The target was the biotin carboxyl carrier protein subunit of acetyl-CoA carboxylase from Robertkochia marina.

Target sequence: MPERYRARVNDKHEFSLSEDDLKGLDIVKTDDDTYHIIYNNQSVFLRVIKSDSSSGVYQMEMDGALFDITLEKPLDLFIKEMGFSVGKGALVDRVTAPMPGLLLDVYVEEGQEVEKDEPLLVLEAMKMENVILSPRKGVISGIMQEKGQTVDKGTELISFE

Starting nanobody, numbered sequentially along the chain: QVQLQESGGGLVQAGGSLRLTCALSERVSNINPMGWFRQPPGKEREFVASLNWILGRTHYTDSVKGRFTISRDNAENTLYLQMNSLKTEDTAVYYCAAYIRDPDDPFVLQLYWGQGTQVTVSS

Structure prediction before any mutation:
């Protein structure tokens, strides 16, 4: 099975990546810290400001905007599933919407202790109901959306203490 | 890669019955929910029915309610659509759909589609 990495951008957007996702990426290093990428027939220039491959922490600039990136390697994800923390207290501290949808049900309240894989809420997408499960054991500190609201992918739904 | 394969379509007279089957290419424990969609001739794909077995809930579009039944065989990992009292308006390509959680990344849910099976209801 291809090894999977997880990238977290600006503490908001998460991506699951493999080496196959890099196929067809047209990228050339143009300077010591600058890359030129052609993606979907568009030119994109990236400048790497900070790179720490041992911790998986990067900072990049594109079009004047800064992007803070945390990259988790397959071993890091395996250790995290075993209950170990990697890096700067990299515990999952929030649950975000994995797709756009309608929030149908919320099963938890602030202060409630939950287990990993405990149902937290139901998100309707494509007329089908998705049960969103807790990614970890923890205590709910905030519930950011109400039953009946529509949310976009990446919207914060639940936070942990 | 998991693939969904529909079968059981065909030609049937109005008032008749068909049972559609959606089989997975491999056993998947992290699949939920599943559903059926259809694309009538010259129209966009539309929702027909869904099943969430964690919640124990089913939903049907109004035009099929009382005539169609969605069910699943957990042992065989197979989704069914029992279609009774068929009408000419039920003529469509029927698609199976399922959300599958990435086994290596629980934060990724992906929607999968089958190739479709033709149902034709003659008057």
């Amino acid at each position: 099975m291809p090894e999977r990495y997880r990238a977290r951008v600006n503490d908001k957007h998460e991506f699951s990546l493999s080496e196959d996702d890099l196929k067809g990426l047209d990228i050339v290093k143009t300077d010591d810290d600058t890359y030129h990428i052609i993606y979907n027939n568009q030119s994109v220039f990236l400048r790497v400001i900070k790179s720490d491959s041992s911790s998986g922490v990067y900072q990049m600039e594109m079009d004047g905007a800064l992007f803070d990136i945390t990259l988790e390697k397959p071993l890091d994800l395996f250790i995290k599933e075993m209950g170990f923390s990697v890096g700067k207290g990299a515990l999952v501290d929030r649950v975000t919407a994995p797709m756009p949808g309608l929030l149908l049900d919320v099963y938890v309240e602030e202060g409630q202790e939950v287990e990993k894989d405990e149902p937290l809420l139901v998100l309707e997408a494509m007329k089908m109901e998705n049960v969103i499960l807790s990614p970890r054991k923890g205590v709910i500190s905030g519930i950011m959306q109400e039953k009946g609201q529509t949310v976009d992918k990446g919207t914060e739904l639940i936070s942990f203490e | 890669q998991v693939q969904l394969q529909e079968s059981g379509g065909g030609l049937v007279q109005a008032g008749g019955s068909l049972r559609l089957t959606c089989a997975l290419s491999e056993r998947v424990s992290n699949i939920n929910p599943m559903g059926w969609f259809r694309q009538p001739p010259g129209k966009e794909r539309e929702f027909v029915a869904s099943l969430n077995w964690i919640l124990g809930r089913t939903h049907y579009t109004d035009s099929v309610k009382g005539r169609f039944t969605i069910s699943r065989d957990n042992a065989e990992n197979t989704l069914y659509l029992q279609m009774n009292s068929l009408k000419t308006e039920d003529t469509a390509v029927y698609y199976c759909a399922a959300y599958i959680r990435d086994p290596d990344d629980p934060f990724v849910l992906q929607l999968y589609w089958g190739q479709g099976t033709q149902v034709t209801v003659s008057s």

Every structure and binding effect you will meet here was computed, and none was measured.

We begin with L55K, which computed as strongly negative for binding against the parent sequence, the best design so far. In CDR2 of the binder, L55 had rested against target residues V122, E129 and V131. With lysine there, no reliable pose emerged. A charged side chain was probably a poor cover for the valines, even with a glutamate nearby.

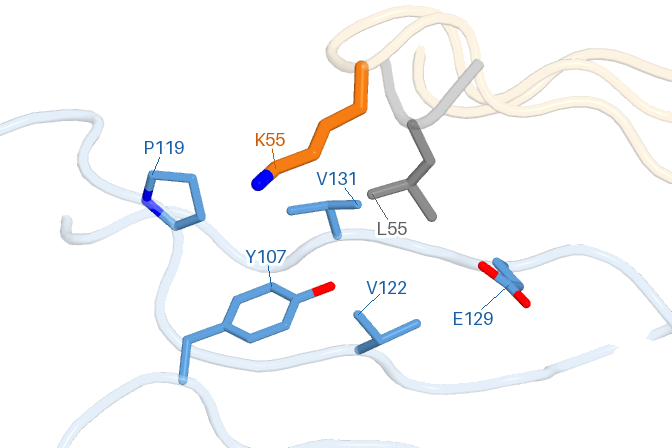
L55K near target V122, E129 and V131, with the old side chain in gray, the new one in orange and target residues in blue. These views use one predicted model apiece and draw its polar contacts as dashes; only those that persist from model to model count as bonds in the text.

Introducing P33R into the binder sharply lowered its predicted affinity. This CDR1 proline had sat against the target's M128, E129 and N130, and the arginine candidate could not be placed with confidence. Arginine is long and charged, and we might infer that it had no room here.

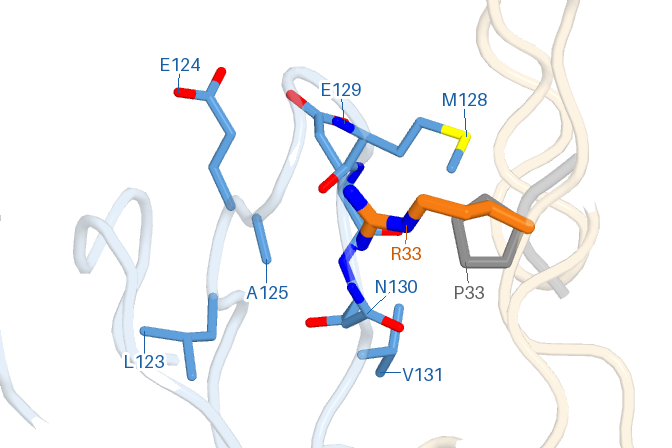
P33R laid onto the parent's pose, near target M128, E129 and N130.

Had P33L been adopted, the target would have been held far more weakly, by prediction. Leucine removed charge from the question, yet the proline's contacts with target M128 through N130 again gave way to an uncertain pose. Taken together, these candidates suggested a limit on size.

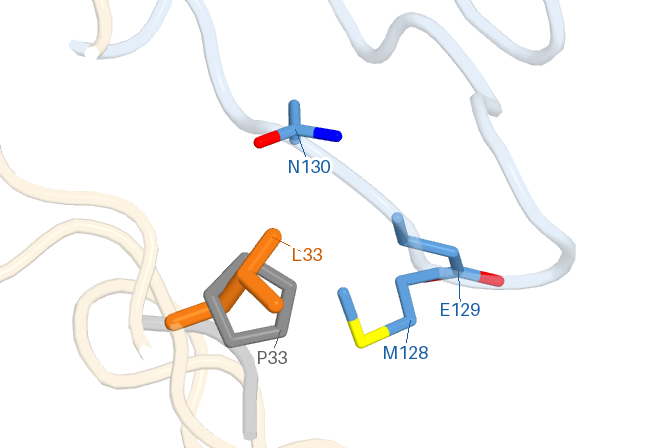
P33L beside target M128, E129 and N130.

Then came F107W: predicted binding held steady. In CDR3, F107 had leaned on the target's V92 and P135. Tryptophan kept P135 but gave up V92 as the binder shifted, so the larger ring seemed to be tolerated without adding anything. The parent sequence stayed as it was.

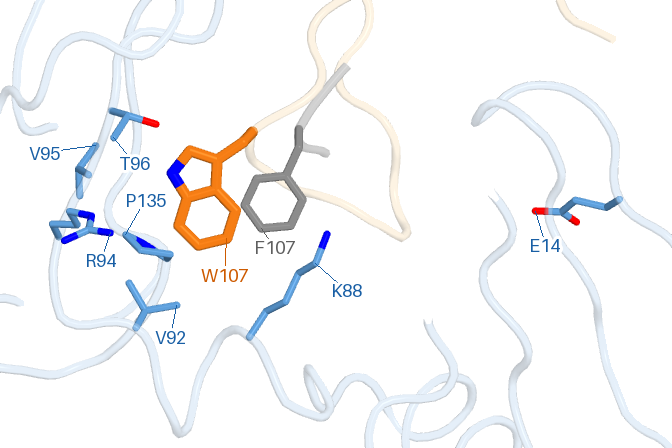
F107W among target V92, R94, V95 and P135.

Swapping in D104Y and D105N together made the nanobody a stronger predicted binder. Neither CDR3 aspartate had made a lasting contact with the target. Afterwards the pose moved, Y104 just grazed target K73, and N105 still had no regular partner. These contacts did little to explain the gain. Shedding negative charge may have helped against an acidic target, but we could credit neither substitution alone. Both went into the new parent sequence.

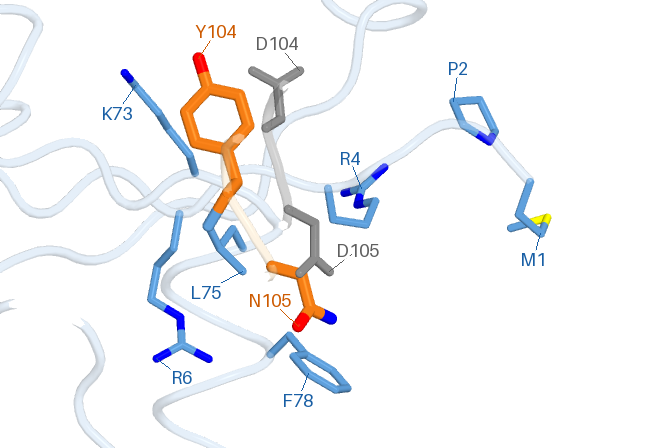
D104Y and D105N, with target residues including K73, L75 and F78.

Computed against that new parent, Y104F was flat for binding. The tyrosine's faint contact with target K73 was replaced, in a shifted pose, by equally faint ones with P74 and F78. The hydroxyl apparently mattered little, and tyrosine stayed.

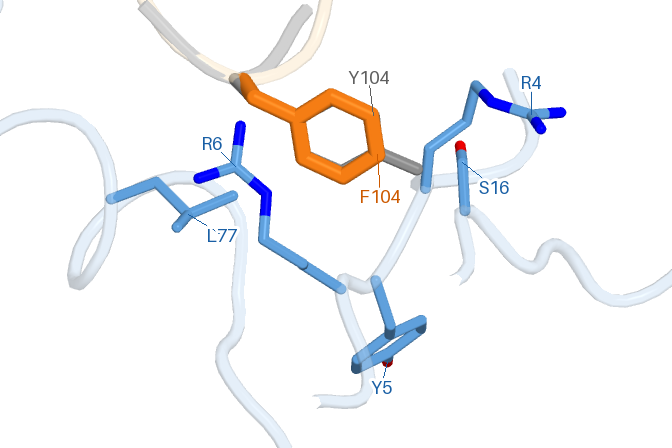
Y104F with the parent laid onto the new pose, near target R4, Y5, R6 and L77.

Introducing L109G cut predicted affinity steeply. This CDR3 leucine had nestled against the target's P98, M99 and N130, and without it there was no dependable pose. Glycine removes the side chain and loosens the backbone, so it probably both exposed a hydrophobic patch and made the loop harder to hold in place.

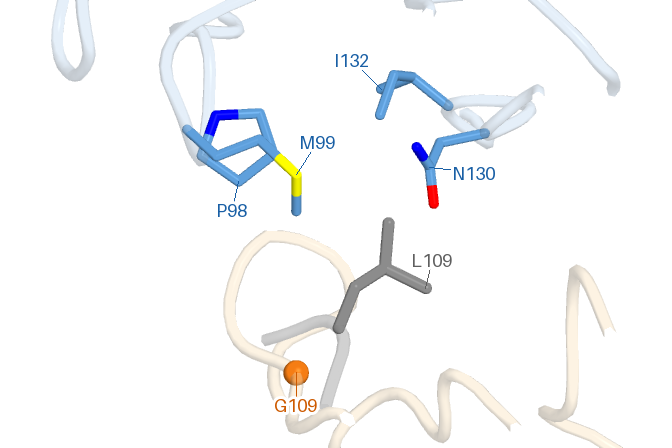
L109G beside target P98, M99, N130 and I132.

Had we adopted Y99H, the modelled hold on the target would have been much weaker. In CDR3, Y99 had lain against target M99, M128 and N130. Histidine kept all of those in a shifted pose and even added a hydrogen bond to N130, so the contacts alone did not account for the loss. Perhaps a smaller, more polar ring covered the methionines less well. Notice that an extra hydrogen bond was no guarantee of a better design.

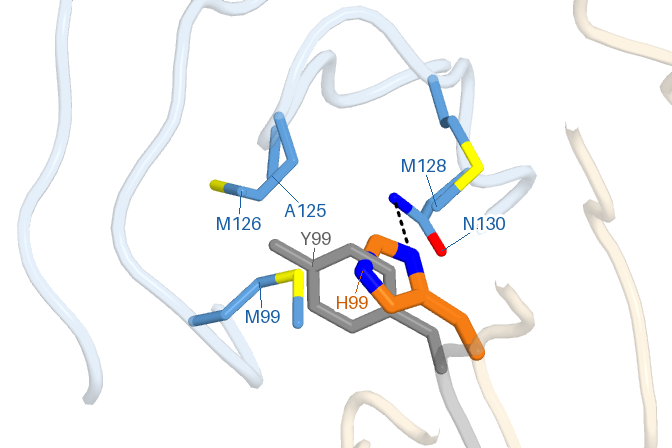
Y99H among target M99, A125, M126, M128 and N130.

Next, N32H with S50R: predicted binding deteriorated badly. In CDR1, N32 had only brushed target N130 and V131, while S50 in CDR2 had sat against M128. The candidate had no trustworthy pose. Forcing arginine into a serine's space beside a methionine was a plausible cause, but the substitutions came together and either could have done harm.

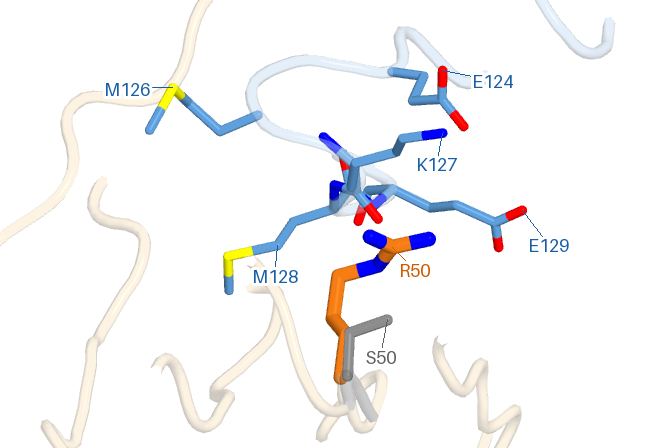
S50R laid onto the parent's pose, near target M126, K127, M128 and E129.

Swapping in L55R and P103L left a far weaker predicted binder. In this parent, L55 had covered the target's Y107, V122 and V131, whereas P103 in CDR3 had no persistent target contact. Again the complex could not be modelled with confidence. The result echoed L55K, with positive charge placed on a hydrophobic surface, although losing the proline might also have disturbed CDR3.

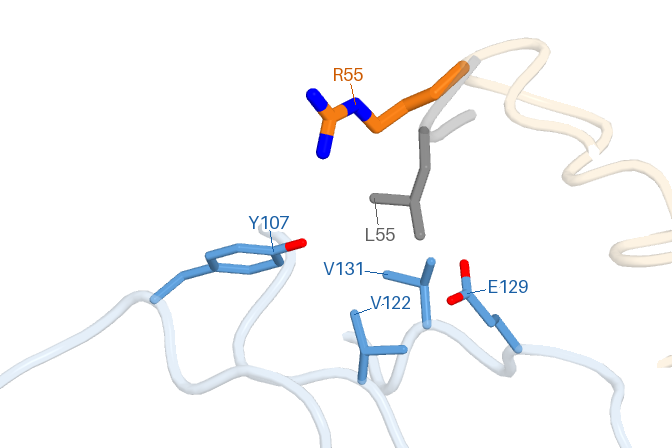
L55R laid onto the parent's pose, near target Y107, V122, E129 and V131.

F107L, computed against the parent sequence, was positive for binding. By this point F107 rested on target V92 and V95. Leucine instead met V95 and P135, and the pose adjusted, costing the binder's L55 its contact with target Y107. Since tryptophan had brought no benefit, this hydrophobic spot seemed to need no aromatic ring, and a smaller, branched side chain may have fitted it better. We carried F107L forward.

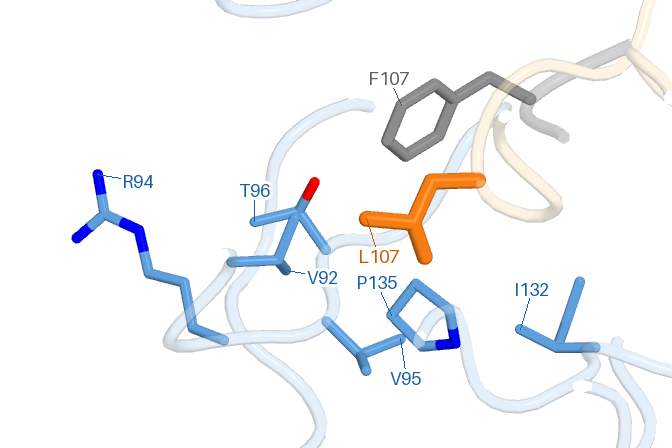
F107L among target V92, V95, I132 and P135.

Introducing Y104F on this new background left predicted affinity about where it was. The tyrosine had now been skimming target K116, and phenylalanine found no stable partner. The pose shifted and the binder's R101 came away from target L133, at no evident net cost. Once more, tyrosine stayed.

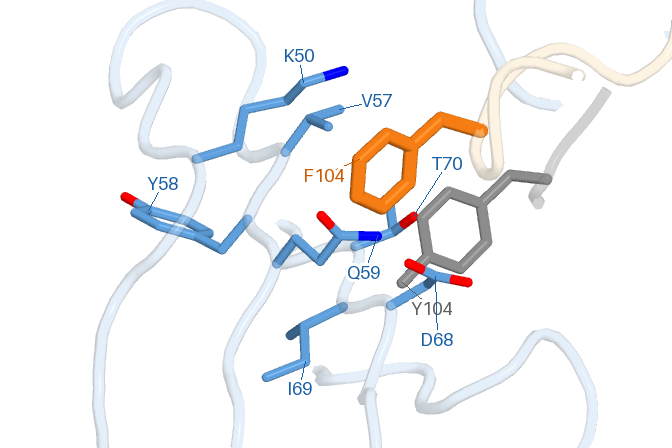
Y104F with the parent laid onto the new pose, near target K50, Y58, Q59 and D68.

Had D102N been adopted, the target was expected to be held about as tightly. Neither the aspartate nor the asparagine at this CDR3 position engaged the target consistently, although the pose moved. Removing negative charge from this loop was therefore no general recipe, and the substitution was set aside.

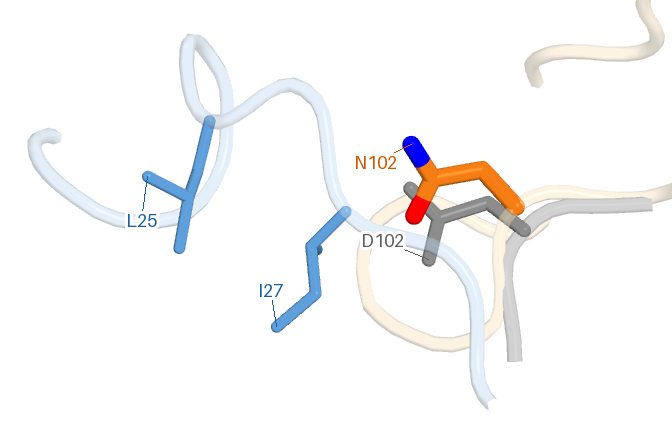
D102N with the parent laid onto the new pose, near target L25 and I27.

Now R57Y: modelled binding fell far below that of the parent. In CDR2, R57 had formed salt bridges with the target's D105 and E129. Tyrosine merely lay against E129, and the binder's I54 also lost its contact with target V131. A neutral ring cannot replace that charge pairing, which likely helped seat the whole loop. So positive charge seemed to suit position 57, facing acidic residues, while it had fared badly at nearby position 55.

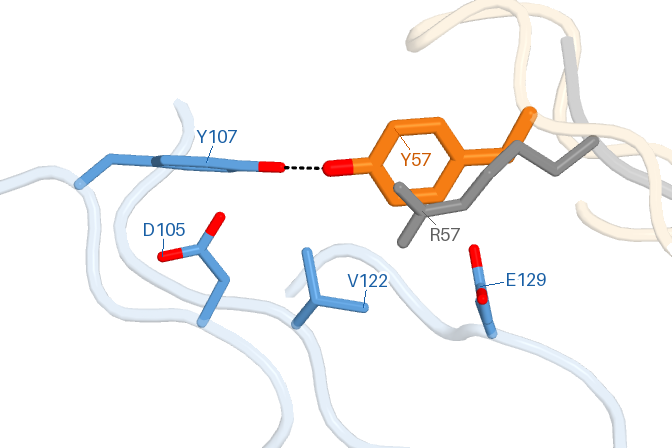
R57Y near target D105, Y107, V122 and E129.

Swapping in Y104D left a roughly equal predicted binder. The light touch on target K116 disappeared, the pose shifted, and aspartate made no regular contact. This restored the starting residue, so tyrosine was apparently dispensable on this background. That hinted at a role for D105N in the earlier gain, though we never saw it tested alone. The parent kept Y104.

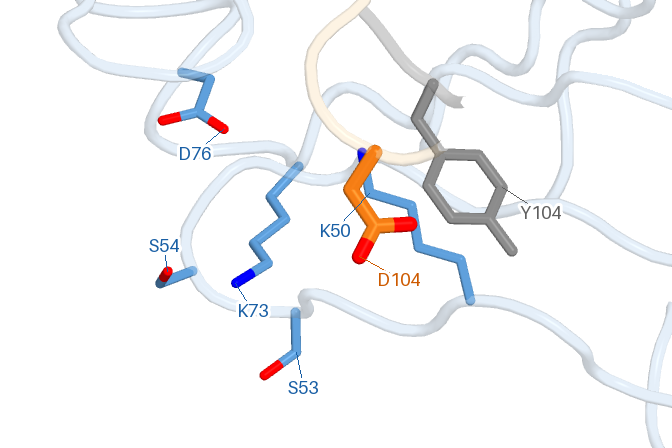
Y104D with target K50, S53, S54, K73 and D76.

Computed against the parent, P33A was positive for binding. Where proline had pressed on target M128, E129 and N130, alanine only brushed them, and the binder resettled. Its N32 now lay against target N130 and hydrogen bonded to the backbone of V131, and its I54 reached target L133, while its L55 lost target V122. A smaller residue, free of proline's backbone constraint, may have let its neighbors approach more closely. That reading also fitted the losses with arginine and leucine. P33A joined the parent sequence.

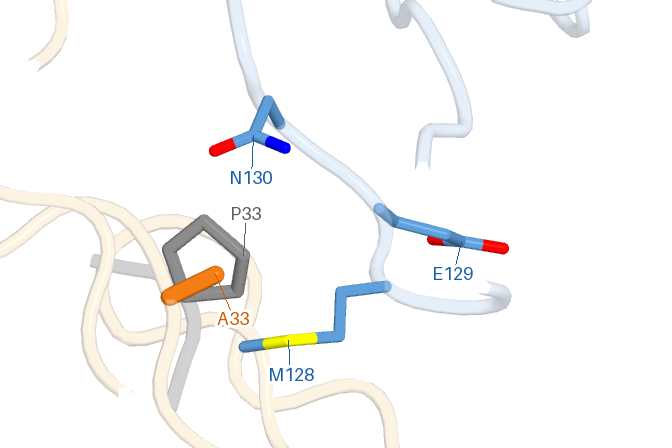
P33A with the parent laid onto the new pose, beside target M128, E129 and N130.

Introducing N52R greatly lowered predicted affinity. This CDR2 asparagine had hydrogen bonded to the backbone of target E129, and the arginine candidate yielded no convincing pose. A backbone hydrogen bond demands the right reach and angle, and arginine was probably too long, whatever its attraction to the glutamate's side chain.

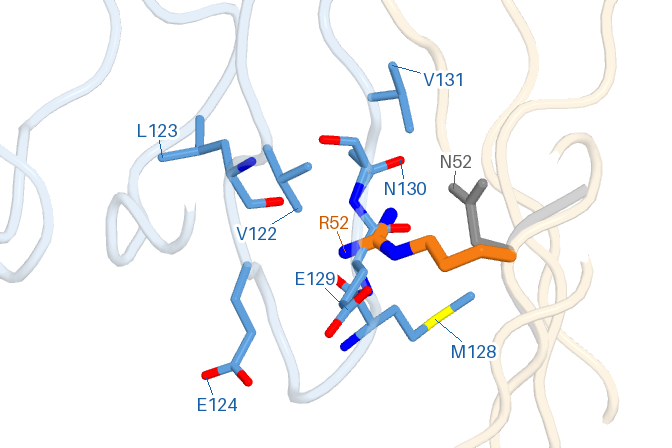
N52R laid onto the parent's pose, near target M128, E129, N130 and V131.

Had G35R been adopted, the predicted grip on the target would have been far weaker. At the end of CDR1, G35 had made only glancing contact with target M128, and with arginine the pose became uncertain. The glycine was likely leaving space for that methionine, so its sparse contact did not mean there was room to build.

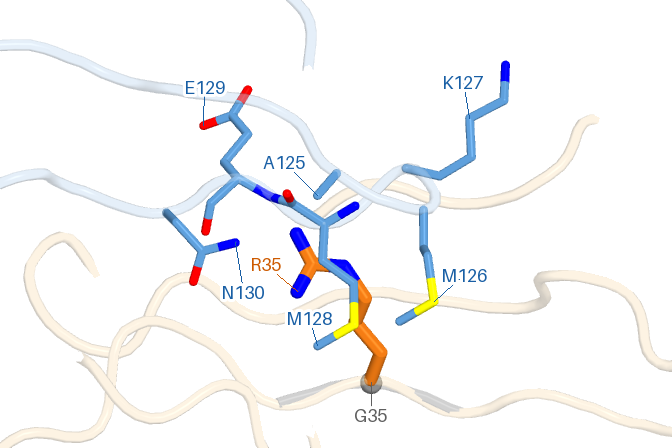
G35R laid onto the parent's pose, near target M126, K127 and M128.

That left the design carrying P33A, D104Y, D105N and F107L as the best overall. Its predicted binding was far better than that of the starting nanobody, and its interface was modelled with confidence.

Final sequence: QVQLQESGGGLVQAGGSLRLTCALSERVSNINAMGWFRQPPGKEREFVASLNWILGRTHYTDSVKGRFTISRDNAENTLYLQMNSLKTEDTAVYYCAAYIRDPYNPLVLQLYWGQGTQVTVSS

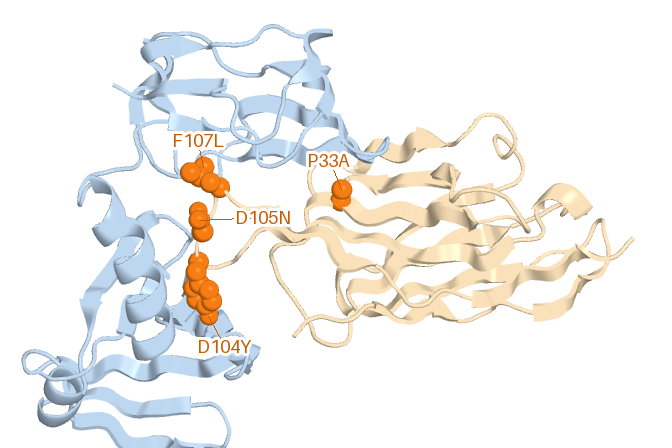
The final complex, with the target in pale blue, the binder in pale orange and side chains that differ from the start as orange spheres.

So what did this target want? The predictions favored a close hydrophobic fit around its M126 to V131 stretch and the neighboring P98 and M99. On the binder, that meant tyrosine at 99 against the methionines, leucine at 109 on P98 and M99, and leucine at 55 on V131. At 107, leucine suited target V95 and P135 better than phenylalanine. The binder's F37, F47, L111 and W113 lined the target's M126 to M128, and its I54 covered target V131 and L133, though none of these was varied.

The favored polar residues had well-matched partners: arginine at 57 for the target's D105 and E129, and asparagine at 52 for the backbone of E129. In the final model, the binder's N32 also bonded to the backbone of target V131, its H59 to target E129, and its R101 paired with target D117. Positions 102 and 104 were tolerant of the changes tried, even though the binder's Y104 ended up against target K80.

Above all, the predictions favored leaving room beside target M128 to N130, with alanine at binder position 33, glycine at 35 and probably serine at 50. They argued against bulk at those sites or at 52, positive charge at 55, losing the charge at 57, and trimming the hydrophobic side chains at 99 and 109.